# Minibinder mutations against a Flavobacterium surface antigen

The target is the opacity protein-like surface antigen of an unclassified Flavobacterium.

Target sequence: MKKIISSLLLFSALQAFSQEKTSIELNYPIPSGDNFISNYDGLVDVGIKYRFSDKENFAFGVSLNANYLTYDEPDIGFKTKNYNFQPRIFGELKLKGIPRLHPALGLGYTFMQFSTTGNGNTGEEIISFNESESLSGFNFNVSFSFDFTKKMFAQVQYDAIKVSNTPEGVPDTKYNTTANFIKLGVGYRF

Starting binder sequence: MSILEELEELMEKTLQMMESILEKLKEGKPRVRVPGFYLIRIFPYLKHMMKELDPEDREEFEKKFKDFKPALKKFIRDFANSFDDDDEEEEV

Co-folded model of the target and the binder:
Amino acid sequence: MKKIISSLLLFSALQAFSQEKTSIELNYPIPSGDNFISNYDGLVDVGIKYRFSDKENFAFGVSLNANYLTYDEPDIGFKTKNYNFQPRIFGELKLKGIPRLHPALGLGYTFMQFSTTGNGNTGEEIISFNESESLSGFNFNVSFSFDFTKKMFAQVQYDAIKVSNTPEGVPDTKYNTTANFIKLGVGYRF
Amino acid sequence: MSILEELEELMEKTLQMMESILEKLKEGKPRVRVPGFYLIRIFPYLKHMMKELDPEDREEFEKKFKDFKPALKKFIRDFANSFDDDDEEEEV
Repeated sequence: MKKIISSLLLFSALQAFSQEKTSIELNYPIPSGDNFISNYDGLVDVGIKYRFSDKENFAFGVSLNANYLTYDEPDIGFKTKNYNFQPRIFGELKLKGIPRLHPALGLGYTFMQFSTTGNGNTGEEIISFNESESLSGFNFNVSFSFDFTKKMFAQVQYDAIKVSNTPEGVPDTKYNTTANFIKLGVGYRF
Repeated sequence: MSILEELEELMEKTLQMMESILEKLKEGKPRVRVPGFYLIRIFPYLKHMMKELDPEDREEFEKKFKDFKPALKKFIRDFANSFDDDDEEEEV
């Protein structure tokens, strides 16, 4: 028992030592622009960032976000759930004149999953007539974060996705191939 | 082909596909597949593109779109209800 507890404490200390480069975040994703995601309602976005290179003026790292959105089309009676998964590399600036402000850029890829259900006679039951569909594409992210304590920050992000494919029969247009978000959130630095 | 002609063709193809699917369901054919992801993308796309048409073309498209919208709604309802019409047989 005590040896196991000591090992966990040592592992946690090693994790805490490396976690000075780690942050987690919780964001509210807001679809923006004229594109296929613009009718969705954003519910939540969660993320983690790890800075493997942390210099005086800038940091480089990797990040991962997962987010969840819904689309309810009452005019024709379908509902869609959207799950997105966003690995990125990112760089952030450390501004000497404004050390609490961290502008950042990220580049990566987004995997999008959609699940749709349709309503029956009275709308009392939702009956699935399609299980799921996947899209994926290039992801670009711009963010500004502000440290309001040593460990906590607020942020705004612009997140753009260009999907590399459209469903069969759907025209390959800018509307059908772009998805953009504004994200508002808070984060915690370990 | 003009933007109006492309949208009208897309709408007509979608109508024909929906009619074909419902006919196969009435015949009791197994494994009827619905391109649901296509349908959830096409309806908002047509609504969006209608706003991008010149006013004269928009008026012409709206006449057909008014018939398309209830047809799609009816299709989703009829397709969803086809699963409710299946009787569960008790196994003895």

All structures and binding outcomes described here are predicted by computation rather than measured.

## Helices 2 and 3 of the binder

Adding I40W and K47R to the starting binder is predicted to weaken binding. Both lie in helix 2. Tryptophan keeps the isoleucine's contacts with target F78 and T116 and reaches F129 and E131, while R47 forms a salt bridge with target E73. Binder R41, however, loses target P167 and V170, so local gains may come at a cost elsewhere.

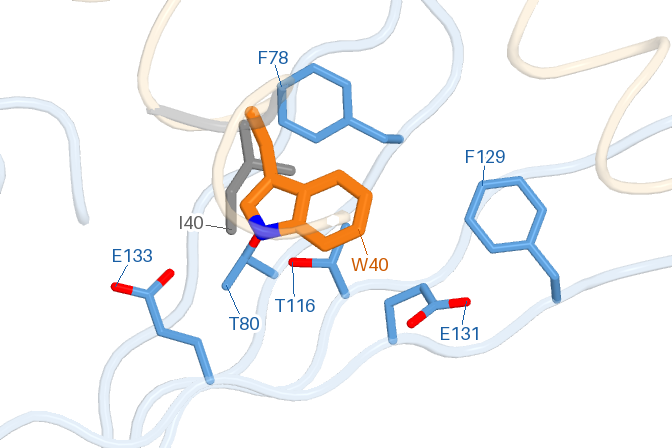
I40W near target F78, T116 and F129, with the old side chain gray, the new one orange and target residues blue. Each close-up shows one of several predicted models, with close polar atoms joined by dashes; a bond that most other predictions lack is treated as absent in the text.

The predicted effect of I42A with R77M on affinity is strongly detrimental. Alanine no longer reaches target V170, and residue 77, in helix 3, trades target N121 for G120. Lost hydrophobic contact may contribute, although neither mutation is tested alone.

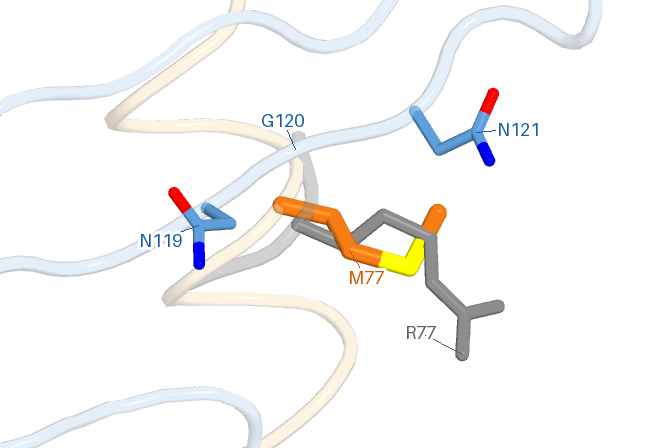
R77M beside target N119, G120 and N121.

The K47F, K69M variant is expected to bind far less tightly than the starting design. It removes the salt bridge from binder K69 to target D75, but the complex cannot be modelled reliably, leaving the cause unclear.

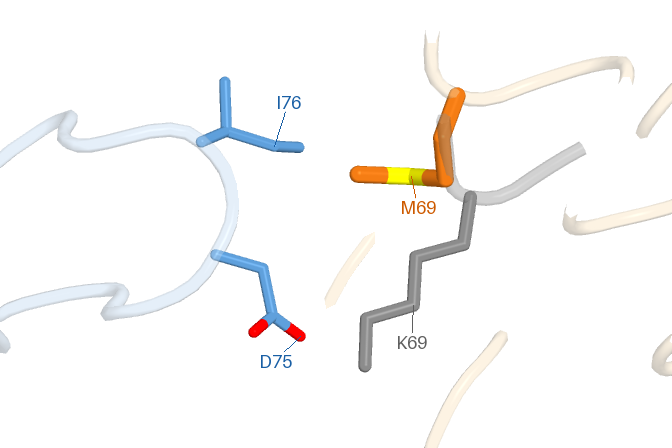
K69M beside target D75 and I76.

With H48Y and I76S, the modelled complex is about as stable as before. Tyrosine lies against target D34 and Y175, as histidine does. Serine gives up target F129 but hydrogen-bonds to the backbone of target I76, and the binder shifts position. The starting design remains the best so far.

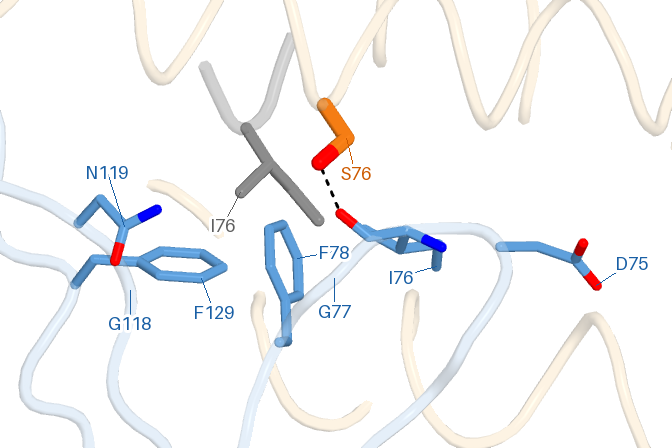
Binder I76S near target I76, F78 and F129.

For R41M, P44N, I76V and F79M together, the computed verdict is improved binding. M41 retains the arginine's contacts with target F36, P167 and V170, a nonpolar patch that plausibly prefers an uncharged side chain. Where proline makes little contact, N44 hydrogen-bonds to target Y71 and, through its backbone, Y175. V76 settles against target F78, G118, N119 and F129, and M79 stays on target F129. No single mutation can be credited, and all four are carried forward.

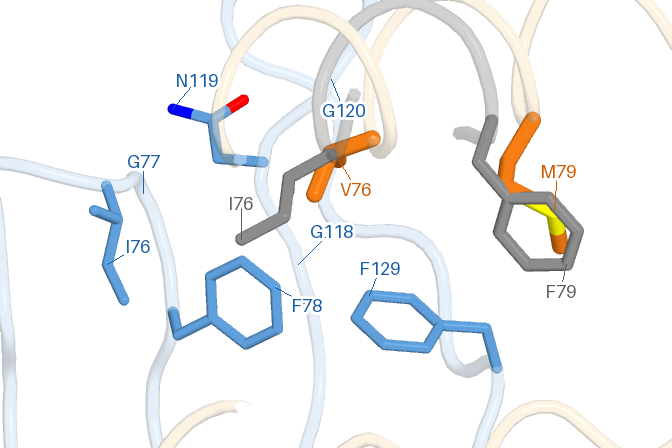
Binder I76V and F79M near target F78, G118 and F129.

## Around the target's Y71–F78 segment

With I40W and K69D, predicted binding drops sharply. Residue 40 keeps target Y71 but loses F78, and residue 69 loses its salt bridge to target D75. The bulky indole may fit poorly, and aspartate may be repelled by the acidic target loop. Neither is kept.

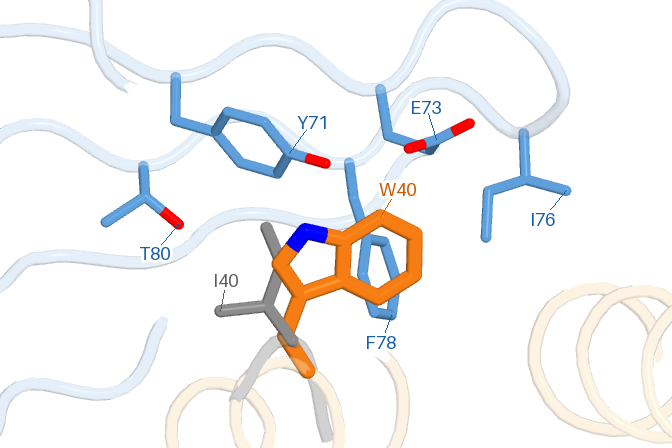
I40W near target Y71, E73 and F78.

Adding I40F and K73R is expected to weaken binding. Phenylalanine extends beyond target Y71 and F78 to E73, I76 and T80, while arginine keeps the lysine's contact with target I76 but not D75. A broader footprint evidently does not ensure a better design, and the pair is discarded.

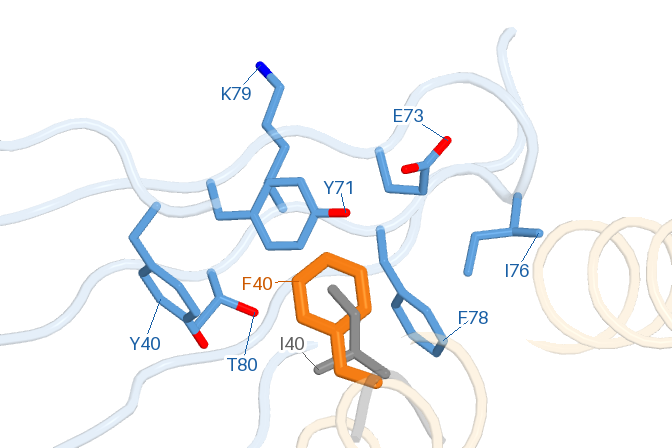
I40F among target Y71, E73, I76, F78 and T80.

The predicted effect of F37L with K69T is beneficial. Leucine occupies the phenylalanine's site among target F114, E133, L135 and P167, and the backbones of binder G36 and L37 now hydrogen-bond to target E133, perhaps because the smaller side chain permits a closer approach. Threonine touches target D75 without a salt bridge, so that ion pair appears dispensable here. Both mutations join the best design so far.

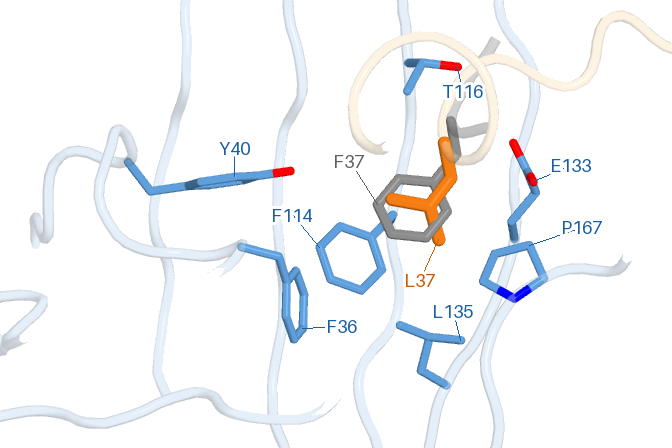
F37L among target F114, E133, L135 and P167.

## The target's strand surface and adjoining loops

The Y45D, T69A variant is predicted to bind less tightly than the best design so far. Binder Y45 spans target P171, T173, Y175 and N176, whereas aspartate reaches only N176. Its hydrogen bond there may not compensate for the lost ring. Alanine also largely lets go of target D75.

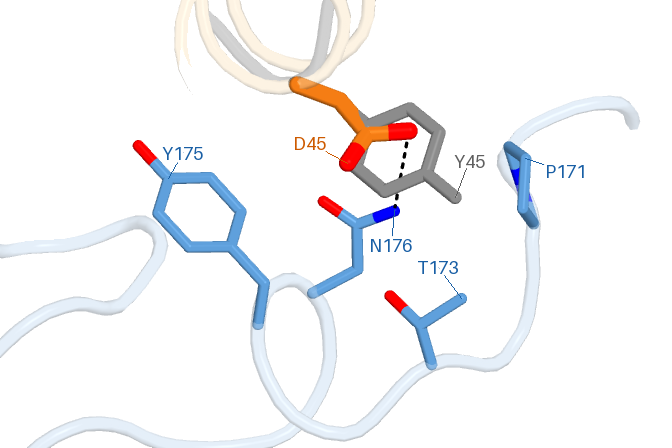
Y45D beside target P171, T173, Y175 and N176.

Once the binder acquires G36A and L39I, the modelled complex is more stable. At the start of helix 2, alanine exchanges the glycine's backbone hydrogen bond to target E133 for contact with F78 and T116. Its methyl group may fill a small gap and steady the helix. Isoleucine, like leucine, rests on target F78. Their separate contributions are unknown, and both are carried forward.

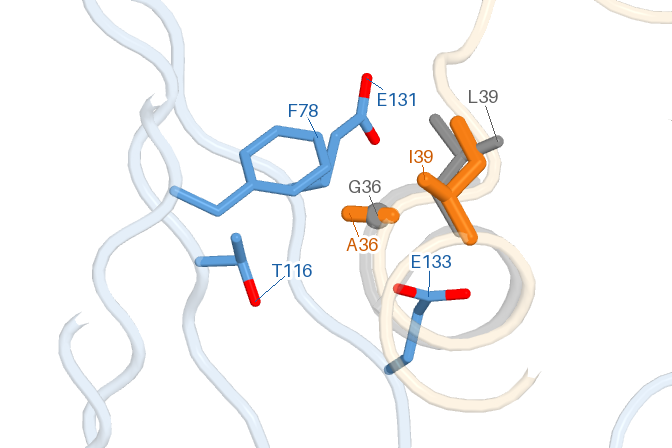
G36A and L39I near target F78, T116 and E133.

For K47R with A80M, the computed verdict is much worse binding. Arginine preserves the salt bridge to target E73. In helix 3, alanine sits on target F129, whereas methionine meets G118–G120, I127 and S128, suggesting that it is too long for the original site. The pair is not retained.

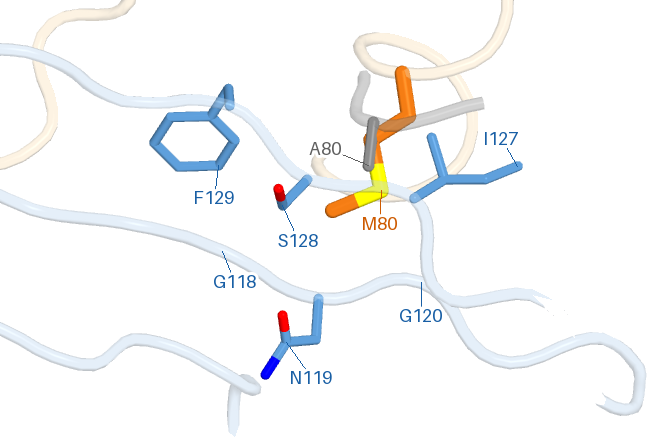
A80M near target G118–G120 and I127–F129.

With A36L, I40L, M79H and D84V, predicted binding goes down. L36 spreads onto target T117 and F129–E131, and L40 adds target E73 and T80. H79 and V84 keep their respective target partners, F129 and I127. Binder V34 loses its close fit against target F129 and E131, possibly through crowding by L36.

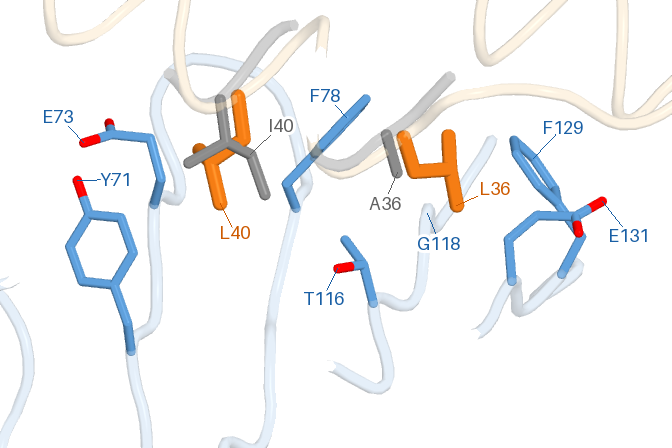
A36L and I40L near target Y71, F78, T116 and F129.

Adding K47R and H48Y is expected to make little difference to binding. Arginine pairs with target E73 as lysine does, and tyrosine replaces histidine against target D34 and Y175. Neither is adopted, but this tolerance points toward I40W and A80M as the likelier liabilities in the earlier K47R pairs.

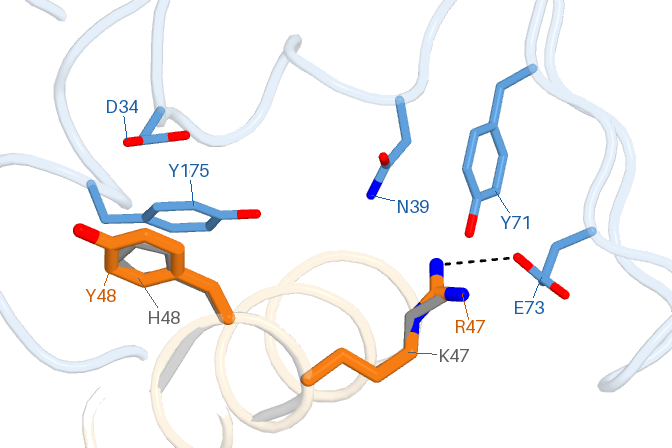
K47R and H48Y near target D34, E73 and Y175.

No appreciable effect on affinity is predicted for Y38M with H48Y. Methionine keeps target G169 and V170 while losing P167, and residue 48 keeps its partners. A ring thus seems optional at binder position 38. The best design so far is unchanged.

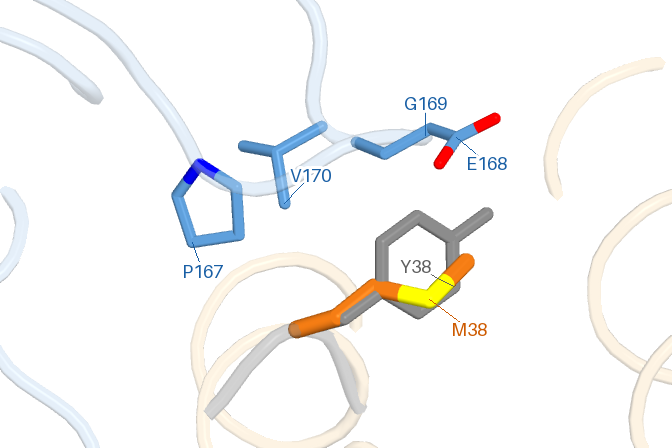
Y38M beside target P167–V170.

## Helix 3 and the aromatic residues of helix 2

The V32H, Y45M, L72D, K73M variant is predicted to bind far less tightly. Beforehand, binder loop residue V32 only grazes target E131, Y45 lies on the patch around target Y175, and L72 and K73 both meet target I76. Aspartate may suit that hydrophobic neighbour poorly, but there is no dependable model of the new contacts.

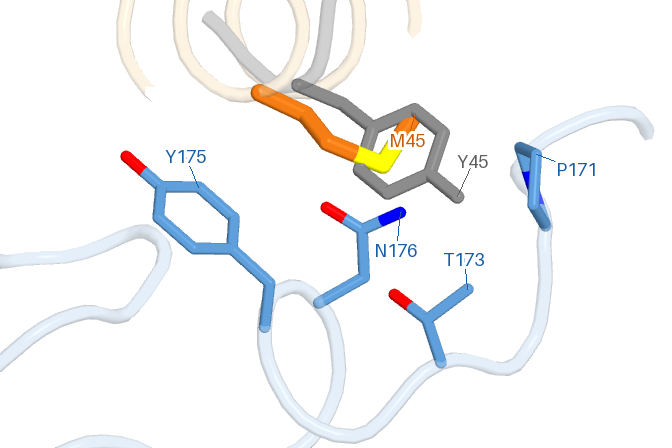
Y45M beside target P171, T173, Y175 and N176.

If the binder takes on Y45F, L72Y, K73Y and R77F, the complex is expected to be much less stable. F45 and Y72 preserve the previous contacts. Y73 loses target I76 and the hydrogen bond to the backbone of target P74, while F77 leaves target G120. The binder shifts and its V76 separates from target F78 and G118, suggesting that helix 3 accommodates the added rings poorly.

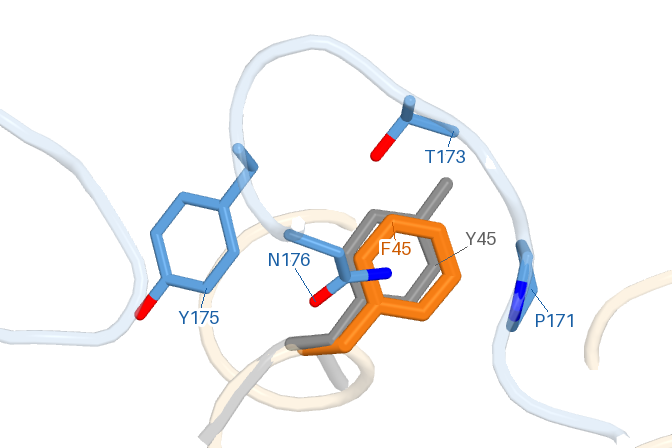
Y45F beside target P171, T173, Y175 and N176.

With R77L and D84K, predicted binding stays about level, and the pair is not adopted. Leucine maintains contact with target G120, and lysine stays against target I127 while adding a salt bridge to E125. That bridge may be too exposed to water to contribute much.

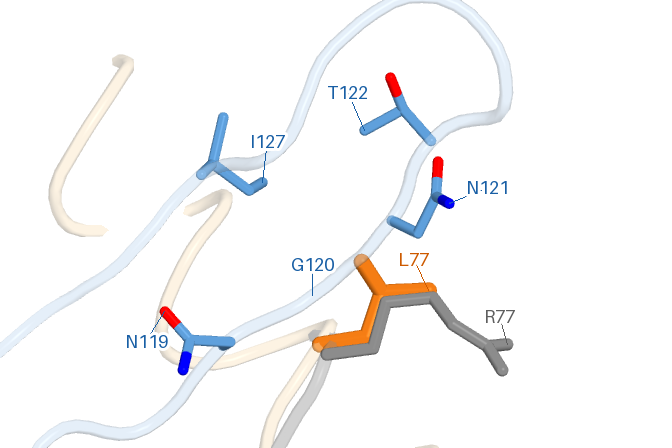
R77L near target N119, G120 and N121.

Adding F43A and M79Q is predicted to weaken binding greatly. Alanine loses nearly all of the phenylalanine's contact with target E73 and I76, and polar glutamine leaves target F129. Binder V34 also detaches from target F129 and E131. Either mutation could be responsible, since both remove hydrophobic surface.

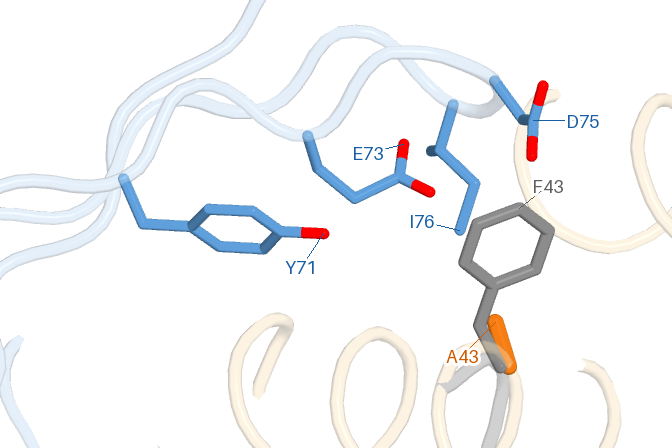
F43A near target Y71, E73, D75 and I76.

## The complete interface

The best design overall carries G36A, F37L, L39I, R41M, P44N, K69T, I76V and F79M. It is predicted to bind far better than the starting design, and its interface is modelled with confidence.

Final binder sequence: MSILEELEELMEKTLQMMESILEKLKEGKPRVRVPALYIIMIFNYLKHMMKELDPEDREEFEKKFKDFTPALKKFVRDMANSFDDDDEEEEV

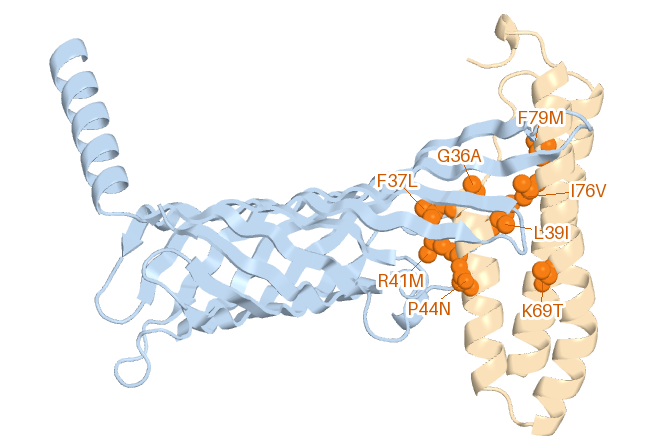
The final complex, with the target pale blue, the binder pale orange and side chains that differ from the start as orange spheres.

The predictions favor a largely hydrophobic binding face with moderately sized side chains, although each preference is inferred from grouped mutations. On helix 2, this means a small alanine at 36 and isoleucines at 39 and 40 against target F78. Leucine at 37, methionine at 41 and isoleucine at 42 together cover the nonpolar patch around target P167 and V170. Aromatic rings suit binder position 43, against target I76, and position 45, against target P171 and Y175. Among the polar contacts, asparagine at 44 hydrogen-bonds to target N39 and Y71, and lysine or arginine at 47 pairs with target E73.

On helix 3, the favored arrangement places threonine at 69 beside target D75, keeps L72 and K73 on target I76, and surrounds target F129 with nonpolar V76, M79, A80 and F83. Binder positions 38, 48 and 84 appear more tolerant. The predictions disfavor designs with aromatic residues at 40, long side chains at 36 or 80, alanine at 42 or 43, aspartate at 45, 69 or 72, polar residues at 79, or several new rings along helix 3.